The target is a HEAT repeat domain-containing protein from Paenibacillaceae.

Target sequence: MEIIRRLEDYICDSKIEDAISLVRHIGETKDESCLEVLLKHLTATDSNILRNEIALSLSDIGNNKAVDTLVEMLTHPKTKGSRGTLLYALEELNYIHHIATITDFIGDSSLEVSMEAFLLLEHVFDELSYEQKEKCKNILESKLKNNENEHIREALEMFE

Starting minibinder sequence: RKKFIEKQLKFYNKEAEELMKIPEVQEAVDIAAEIFGDVLKELSPDAAEIEILIALFHSRKFKRAFHVARNHGLTSEQAMGSLVKVYLEKPGQ

In silico complex, binder last:
């Protein structure tokens, strides 16, 4: 309760550096009592730096309740240019239901976005249903048609 | 390999140099550069660029270091250029 109130106060007072330090501490201690306040501010903050630190903290906590919110923020217009950490945060979580959305980031102009999306697909590839594999393959084929890209081409080799 | 290094090094610019003065950025780039060196030792000298990238991004420490660099204002290209520059500055490189 005190740690949650401190975080809310830092954010309310626009003390972003203090909020970041507290969020890092929450992640280091894997404090699950902060899960809901972290998710609230993952979506609410306009600071990409704070959002990415929250995403890292959610990754350290490792609770699958964060998955839907991370994916929502991944596709939100306000995260454009700052999405690599959101993808990274999904690694230890159960993201398989969102694999089509994730696959659409392979070939992104941001290196770490493209590579992290590639690795997330690679990691779960053998667990995907036929229907999921077909959807991801179609996404990649469509993207390759519009833009020659080695990362997309490499990902398509998984389906051969 | 040499083409990959030359390509990445082009993105080490004046802005990246200034951001590298930040201690946290320097530390992160140093960690990333060390991992880059380890990956090059493990891979064939004629490994493709995509093979190098896959090996790098399989490392959680590399990804964390990359996050720090990005969060302090380096672009993806500048982060890669900076870690390659640090790698090349190491003795015996």
């Amino acid at each position: 309760m005190e740690i949650i109130r401190r975080l809310e106060d830092y954010i309310c007072d626009s003390k972003i550096e203090d909020a970041i330090s507290l969020v890092r501490h929450i992640g280091e201690t894997k404090d699950e009592s902060c899960l809901e306040v972290l998710l609230k501010h993952l979506t609410a903050t306009d600071s990409n730096i704070l959002r990415n630190e929250i995403a890292l903290s959610l990754s350290d906590i490792g609770n699958n309740k964060a998955v839907d919110t991370l994916v929502e923020m991944l596709t939100h217009p306000k995260t454009k240019g700052s999405r690599g950490t959101l993808l990274y945060a999904l690694e230890e979580l159960n993201y398989i239901h969102h694999i089509a959305t994730i696959t659409d980031f392979i070939g992104d102009s941001s290196l770490e976005v493209s590579m992290e999306a590639f690795l997330l697909l690679e990691h779960v590839f053998d667990e995907l249903s036929y229907e999921q594999k077909e959807k991801c393959k179609n996404i990649l084929e469509s993207k390759l048609k519009n833009n020659e890209n080695e990362h997309i081409r490499e990902a398509l080799e998984m389906f051969e | 390999r040499k083409k990959f290094i030359e390509k990445q090094l082009k993105f080490y610019n004046k802005e990246a140099e200034e951001l590298m003065k930040i201690p946290e950025v320097q530390e992160a780039v140093d960690i990333a550069a060390e991992i880059f060196g380890d990956v090059l030792k493990e891979l064939s000298p004629d490994a493709a660029e995509i093979e190098i990238l896959i090996a790098l991004f399989h490392s959680r420490k590399f990804k964390r270091a990359f996050h720090v660099a990005r969060n302090h204002g380096l672009t993806s290209e500048q982060a890669m250029g900076s870690l390659v520059k640090v790698y090349l500055e190491k003795p015996g490189q």

All structures and binding outcomes here are computed predictions, untested by experiment.

## Candidate 1

Q: The binder's Ile54 rests against the target's Phe118 and Glu154, and its Arg64 pairs with the target's Asp60. What follows from changing isoleucine 54 to methionine and arginine 64 to valine?

A: Computed binding goes down sharply. Met54 lies against the target's Met115 and Phe118, but Val64 finds no steady partner, and the binder's Arg60 loses its salt bridge to Glu91. Losing charge pairs on this acidic surface probably hurts, so the starting design remains the current lead.

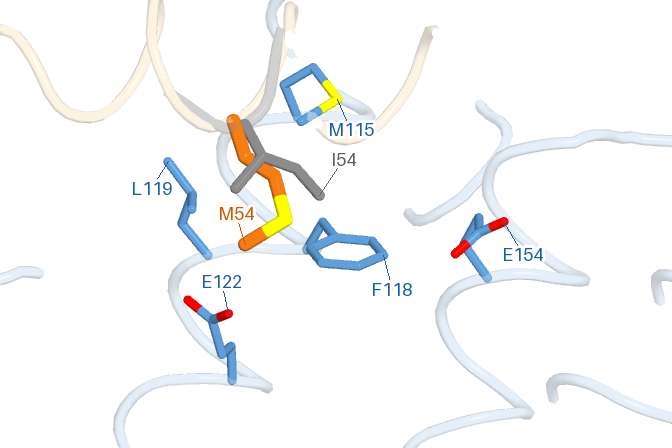
Isoleucine 54 to methionine near the target's Met115 and Phe118, with the old side chain gray, the new one orange and target residues blue. These views use one predicted model apiece and draw its polar contacts as dashes; the text goes by what most predictions agree on, which may be fewer bonds.

## Candidate 2

Q: On the target, Ile50 touches Glu150, His151 and Glu154; Leu53 touches Leu111 and Met115; and Arg60 engages Ser59, Tyr88, Glu91 and Glu92. What if we change isoleucine 50 to alanine, leucine 53 to methionine and arginine 60 to alanine?

A: The modelled interaction gets much weaker. Met53 keeps leucine's partners, but Ala50 no longer reaches Glu154 and Ala60 holds nothing steadily. Removing arginine's salt bridges and hydrogen bonds is a likely cost.

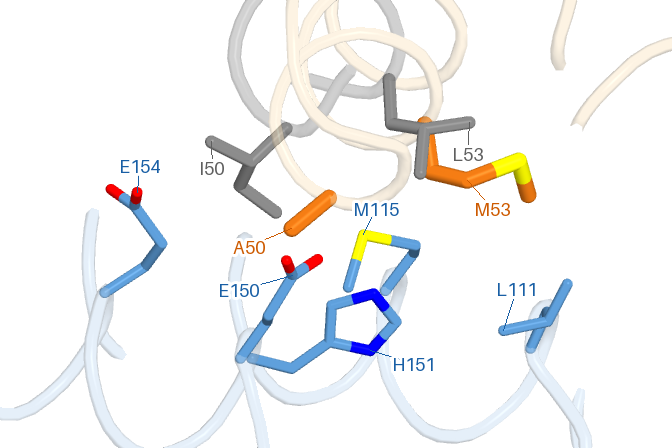
Isoleucine 50 to alanine and leucine 53 to methionine, beside the target's Leu111, Met115 and His151.

## Candidate 3

Q: Lys63 meets the target's Tyr88 and Glu91, while Phe66 leans on the target's Glu112. How does the binder fare with lysine 63 to arginine and phenylalanine 66 to tyrosine?

A: Computed binding goes down. Arg63 adds a salt bridge to the target's Glu116, and Tyr66 still touches Glu112, so the contacts do not explain the decline.

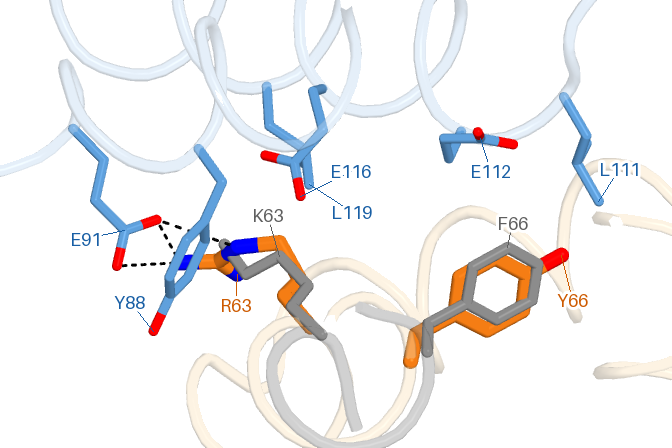
Lysine 63 to arginine and phenylalanine 66 to tyrosine, with the target's Tyr88, Glu112 and Glu116.

## Candidate 4

Q: Gln8, in the binder's first helix, has no steady target contact, and His67 hydrogen-bonds to the target's Thr85. What comes of glutamine 8 to tryptophan and histidine 67 to alanine?

A: The modelled interaction gets stronger, and this becomes the current lead. Trp8 reaches the target's Leu111, while Ala67 only grazes Leu56 and Thr85. The binder's Ser76 also gains a hydrogen bond to Ser110. Covering a greasy leucine with a large ring may help, though neither edit is tested alone.

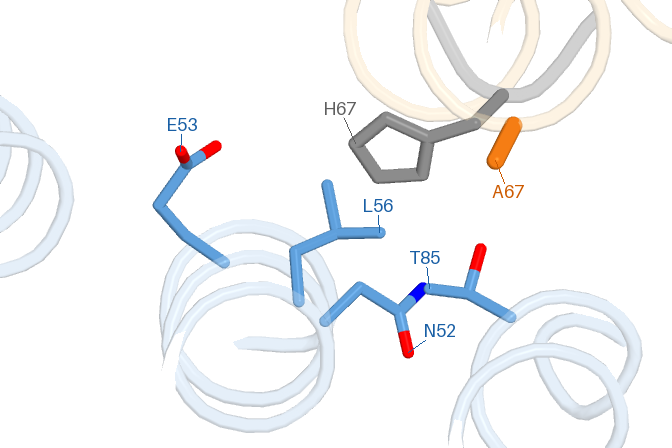
Histidine 67 to alanine, near the target's Leu56 and Thr85.

## Candidate 5

Q: Ile54 touches the target's Phe118 and Glu154; Lys63 its Tyr88, Glu91 and Glu116; and Arg64 its Leu56, Tyr88 and Asp60. What about isoleucine 54 to phenylalanine, lysine 63 to arginine and arginine 64 to histidine?

A: Against the current lead, computed binding goes far down. Phe54 adds contact with the target's Met115, and Arg63 keeps the Glu91 pairing. His64 hydrogen-bonds to Tyr88 but gives up the Asp60 salt bridge. As in candidate 1, removing the charge at 64 may be costly.

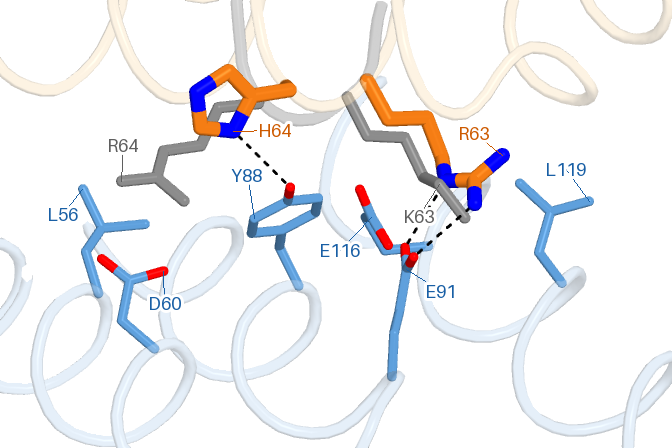
Lysine 63 to arginine and arginine 64 to histidine, around the target's Asp60, Tyr88 and Glu91.

## Candidate 6

Q: Ile54 and Lys63 have the partners just described, and His58 touches the target's Leu119 and hydrogen-bonds to its Glu122. What happens with isoleucine 54 to lysine, histidine 58 to lysine and lysine 63 to valine?

A: Computed binding goes up, and these edits join Trp8 and Ala67 in the current lead. Lys54 lies along the target's Met115, Phe118 and Leu119 and forms a salt bridge with Glu122. Lys58 keeps Leu119, and Val63 settles against Thr85 and Tyr88. Lysine plausibly suits position 54 because its carbon chain covers a hydrophobic patch while its tip reaches an acid, but the edits share the credit.

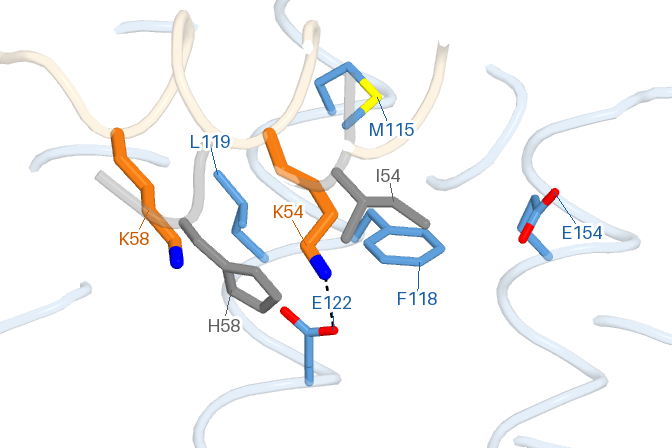
Isoleucine 54 to lysine and histidine 58 to lysine, by the target's Phe118, Leu119 and Glu122.

## Candidate 7

Q: Phe57 sits on the target's Leu111, Glu112 and Met115, Lys58 on its Leu119, and Asn71 on its Ile49. Where do phenylalanine 57 to glycine, lysine 58 to isoleucine and asparagine 71 to threonine take the design?

A: The modelled interaction gets far weaker, with no reliable bound arrangement from which to read contacts. Glycine removes a ring from the interface and tends to loosen helices, either of which could contribute.

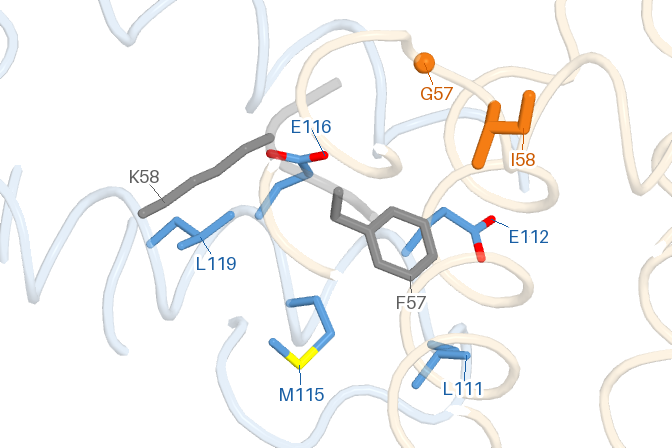
Phenylalanine 57 to glycine and lysine 58 to isoleucine, overlaid on the current lead's pose near the target's Met115 and Leu119.

## Candidate 8

Q: Lys58, Phe66 and Asn71 touch the target's Leu119, Glu112 and Ile49, respectively. What is the effect of lysine 58 to glutamate, phenylalanine 66 to tyrosine and asparagine 71 to tryptophan?

A: Computed binding goes down steeply, and the binder cannot be placed with confidence. This acidic target may repel the new glutamate, or tryptophan may be too bulky; both are conjectures.

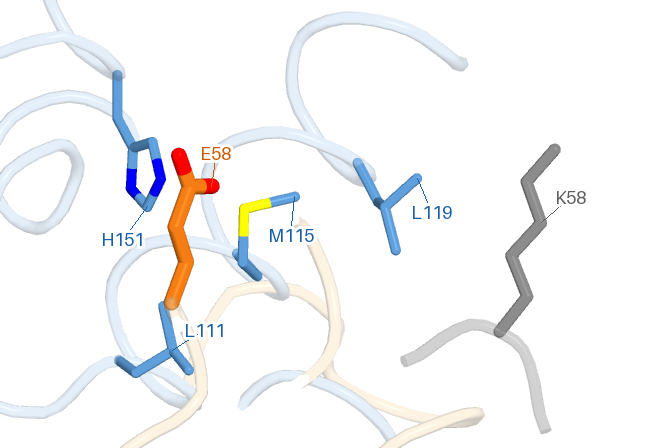
Lysine 58 to glutamate, superimposed on the current lead's pose near the target's Leu119.

## Candidate 9

Q: Phe57 covers the target's Leu111, Glu112 and Met115, while Arg70 hydrogen-bonds to its Ser110 and pairs with Glu112. What do phenylalanine 57 to alanine and arginine 70 to glutamine do?

A: They make the modelled interaction much weaker. Ala57 retains only Met115, Gln70 merely brushes its partners, and the binder's Ser76 loses its hydrogen bond to Glu112. The grip around the target's Leu111 and Glu112 seems to unravel.

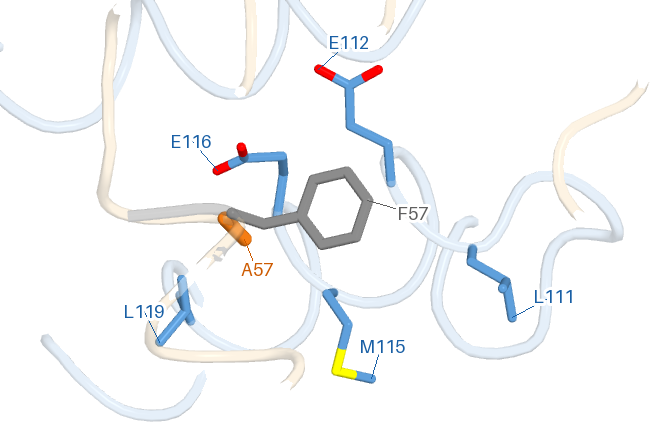
Phenylalanine 57 to alanine, facing the target's Leu111, Glu112 and Met115.

## Candidate 10

Q: Ile50 now contacts the target's Met115, Phe118 and Glu154, and Phe57 its Leu111, Glu112 and Met115. How do isoleucine 50 to valine and phenylalanine 57 to leucine compare?

A: Computed binding goes down. Val50 loses Met115, and Leu57 trades Leu111 for Glu116. These smaller side chains probably cover the target's hydrophobic surface less fully.

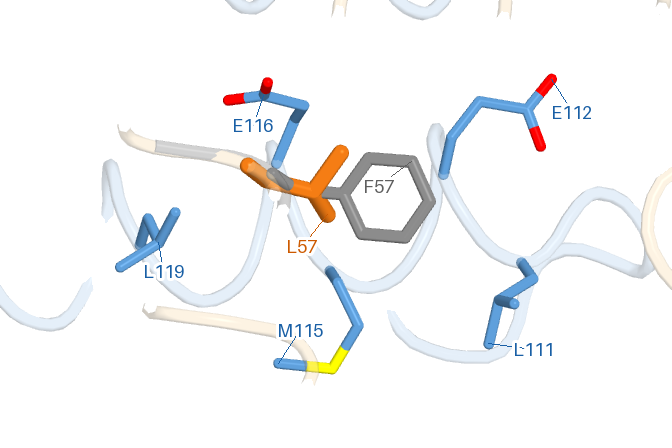
Phenylalanine 57 to leucine, with the target's Leu111, Met115 and Glu116.

## Candidate 11

Q: With Phe57 on that same patch and Lys58 against the target's Leu119, what results from phenylalanine 57 to tryptophan and lysine 58 to histidine?

A: The modelled interaction gets weaker. Trp57 keeps phenylalanine's partners and adds the target's Glu116, while His58 hardly reaches Leu119. That fading contact or the larger ring's fit could be responsible.

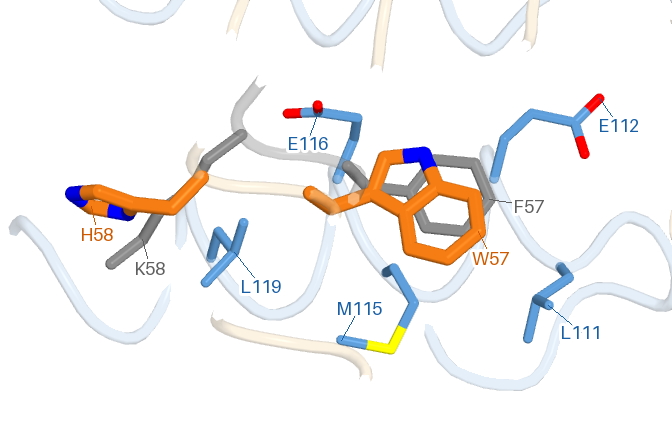
Phenylalanine 57 to tryptophan and lysine 58 to histidine, near the target's Glu116 and Leu119.

## Candidate 12

Q: Lys54 spans the target's Met115, Phe118, Leu119 and Glu122, Phe57 holds its usual patch, and the binder's loop residue Ser59 skims the target's Tyr88. What about lysine 54 to asparagine, phenylalanine 57 to tyrosine and serine 59 to proline?

A: Computed binding goes down a long way. The binder shifts position, and Asn54 swaps lysine's contacts for a hydrogen bond to the target's Glu154. Tyr57 keeps the same partners, while Pro59 has no steady one. Losing lysine's reach and charge may matter, as may stiffening the loop.

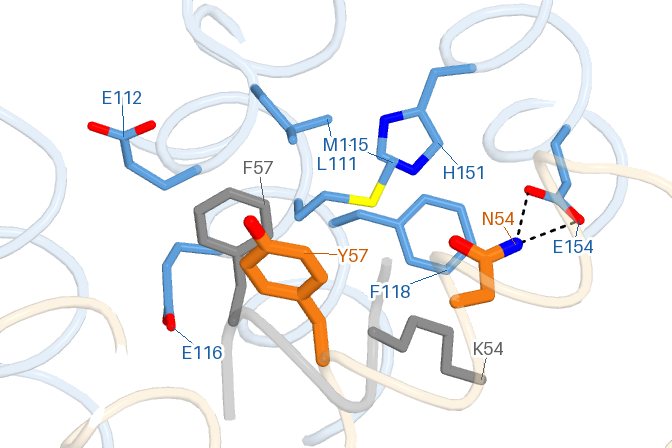
Phenylalanine 57 to tyrosine and lysine 54 to asparagine, with the target's Met115, Phe118 and Glu154.

## Candidate 13

Q: Val63 touches the target's Thr85 and Tyr88, and Ser76 hydrogen-bonds to its Glu112 and Leu111 backbone. What follows from valine 63 to isoleucine and serine 76 to leucine?

A: The modelled interaction gets far weaker. Ile63 loses Thr85, and Leu76 touches Ser110 and Leu111 without serine's hydrogen bonds. The binder's Arg70 also loses its bond to Ser110. This target loop and the adjoining helix end appear to favor a small polar partner.

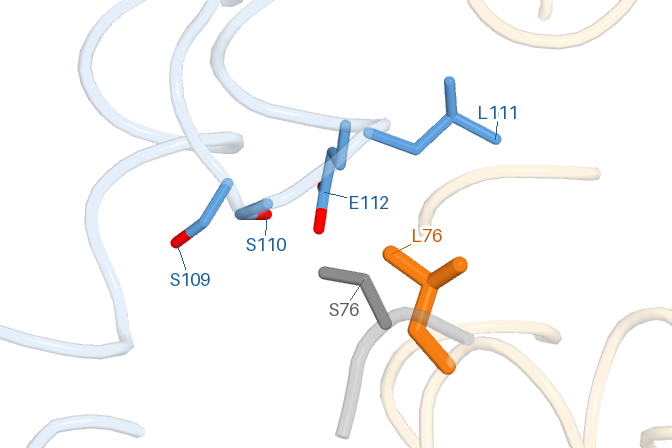
Serine 76 to leucine, beside the target's Ser110, Leu111 and Glu112.

## Candidate 14

Q: Phe57 rests on the target's Leu111, Glu112 and Met115, and Val63 on its Thr85 and Tyr88. How do phenylalanine 57 to tryptophan and valine 63 to leucine fare?

A: Computed binding goes down. Both keep their partners and Trp57 again adds the target's Glu116, so the contacts offer no clear explanation. Tryptophan also appears in candidate 11, hinting that its bulk fits less well.

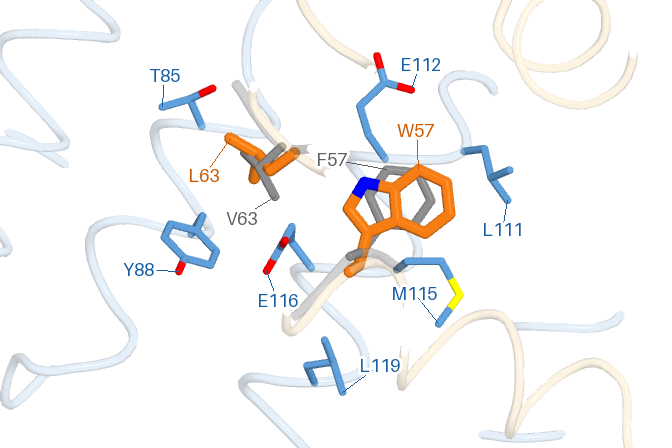
Phenylalanine 57 to tryptophan and valine 63 to leucine, with the target's Thr85, Tyr88 and Met115.

## Candidate 15

Q: Leu53 and Phe57 share the target's Leu111 and Met115, while Phe57 and Phe66 both touch its Glu112. What happens with leucine 53 to isoleucine, phenylalanine 57 to valine and phenylalanine 66 to lysine?

A: The modelled interaction gets much weaker, and no dependable pose emerges. Removing both rings while putting residues that branch near the backbone into a helix may disrupt the binding face.

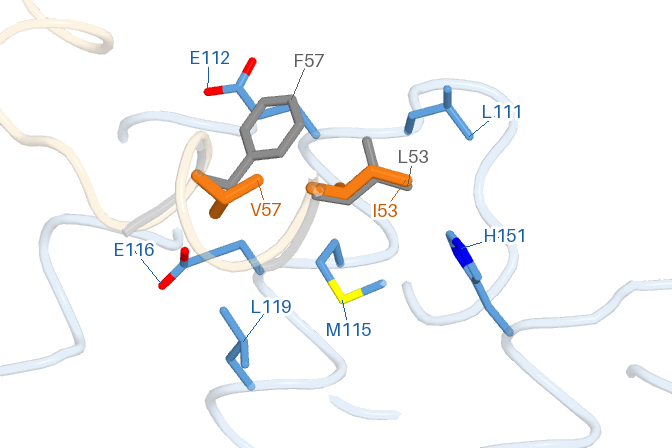
Phenylalanine 57 to valine and leucine 53 to isoleucine, laid over the current lead's pose near the target's Leu111 and Met115.

## What the target wants

Candidate 6 is the best overall, carrying Trp8, Lys54, Lys58, Val63 and Ala67. Its interface is confidently predicted, and its modelled interaction is much stronger than the starting design's.

Final sequence: RKKFIEKWLKFYNKEAEELMKIPEVQEAVDIAAEIFGDVLKELSPDAAEIEILKALFKSRKFVRAFAVARNHGLTSEQAMGSLVKVYLEKPGQ

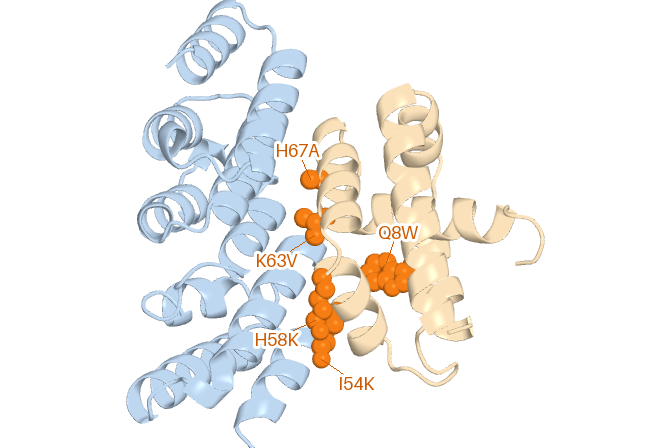
The final complex, with the target pale blue, the binder pale orange and side chains that differ from the start as orange spheres.

The predictions favor hydrophobic cover for the target's Leu111, Met115 and Phe118, supplied by the binder's Trp8, Ile50, Leu53, Phe57 and Met80. Every candidate replacing Phe57 does worse, though always alongside other edits. Compact Val63 suits the target's Thr85 and Tyr88.

Around this core, they favor long, positive binder side chains: Lys54 pairs with the target's Glu122, Arg60 with Asp60, Arg64 with Glu53 and Arg70 with Glu112, while Lys58 covers Leu119. Small, polar Ser76 supplies hydrogen bonds at the target's Leu111 and Glu112.

With the caution that no edit is tested alone, the predictions argue against shrinking the hydrophobic core, removing or reversing those charges, and enlarging binder positions 57, 63 or 76.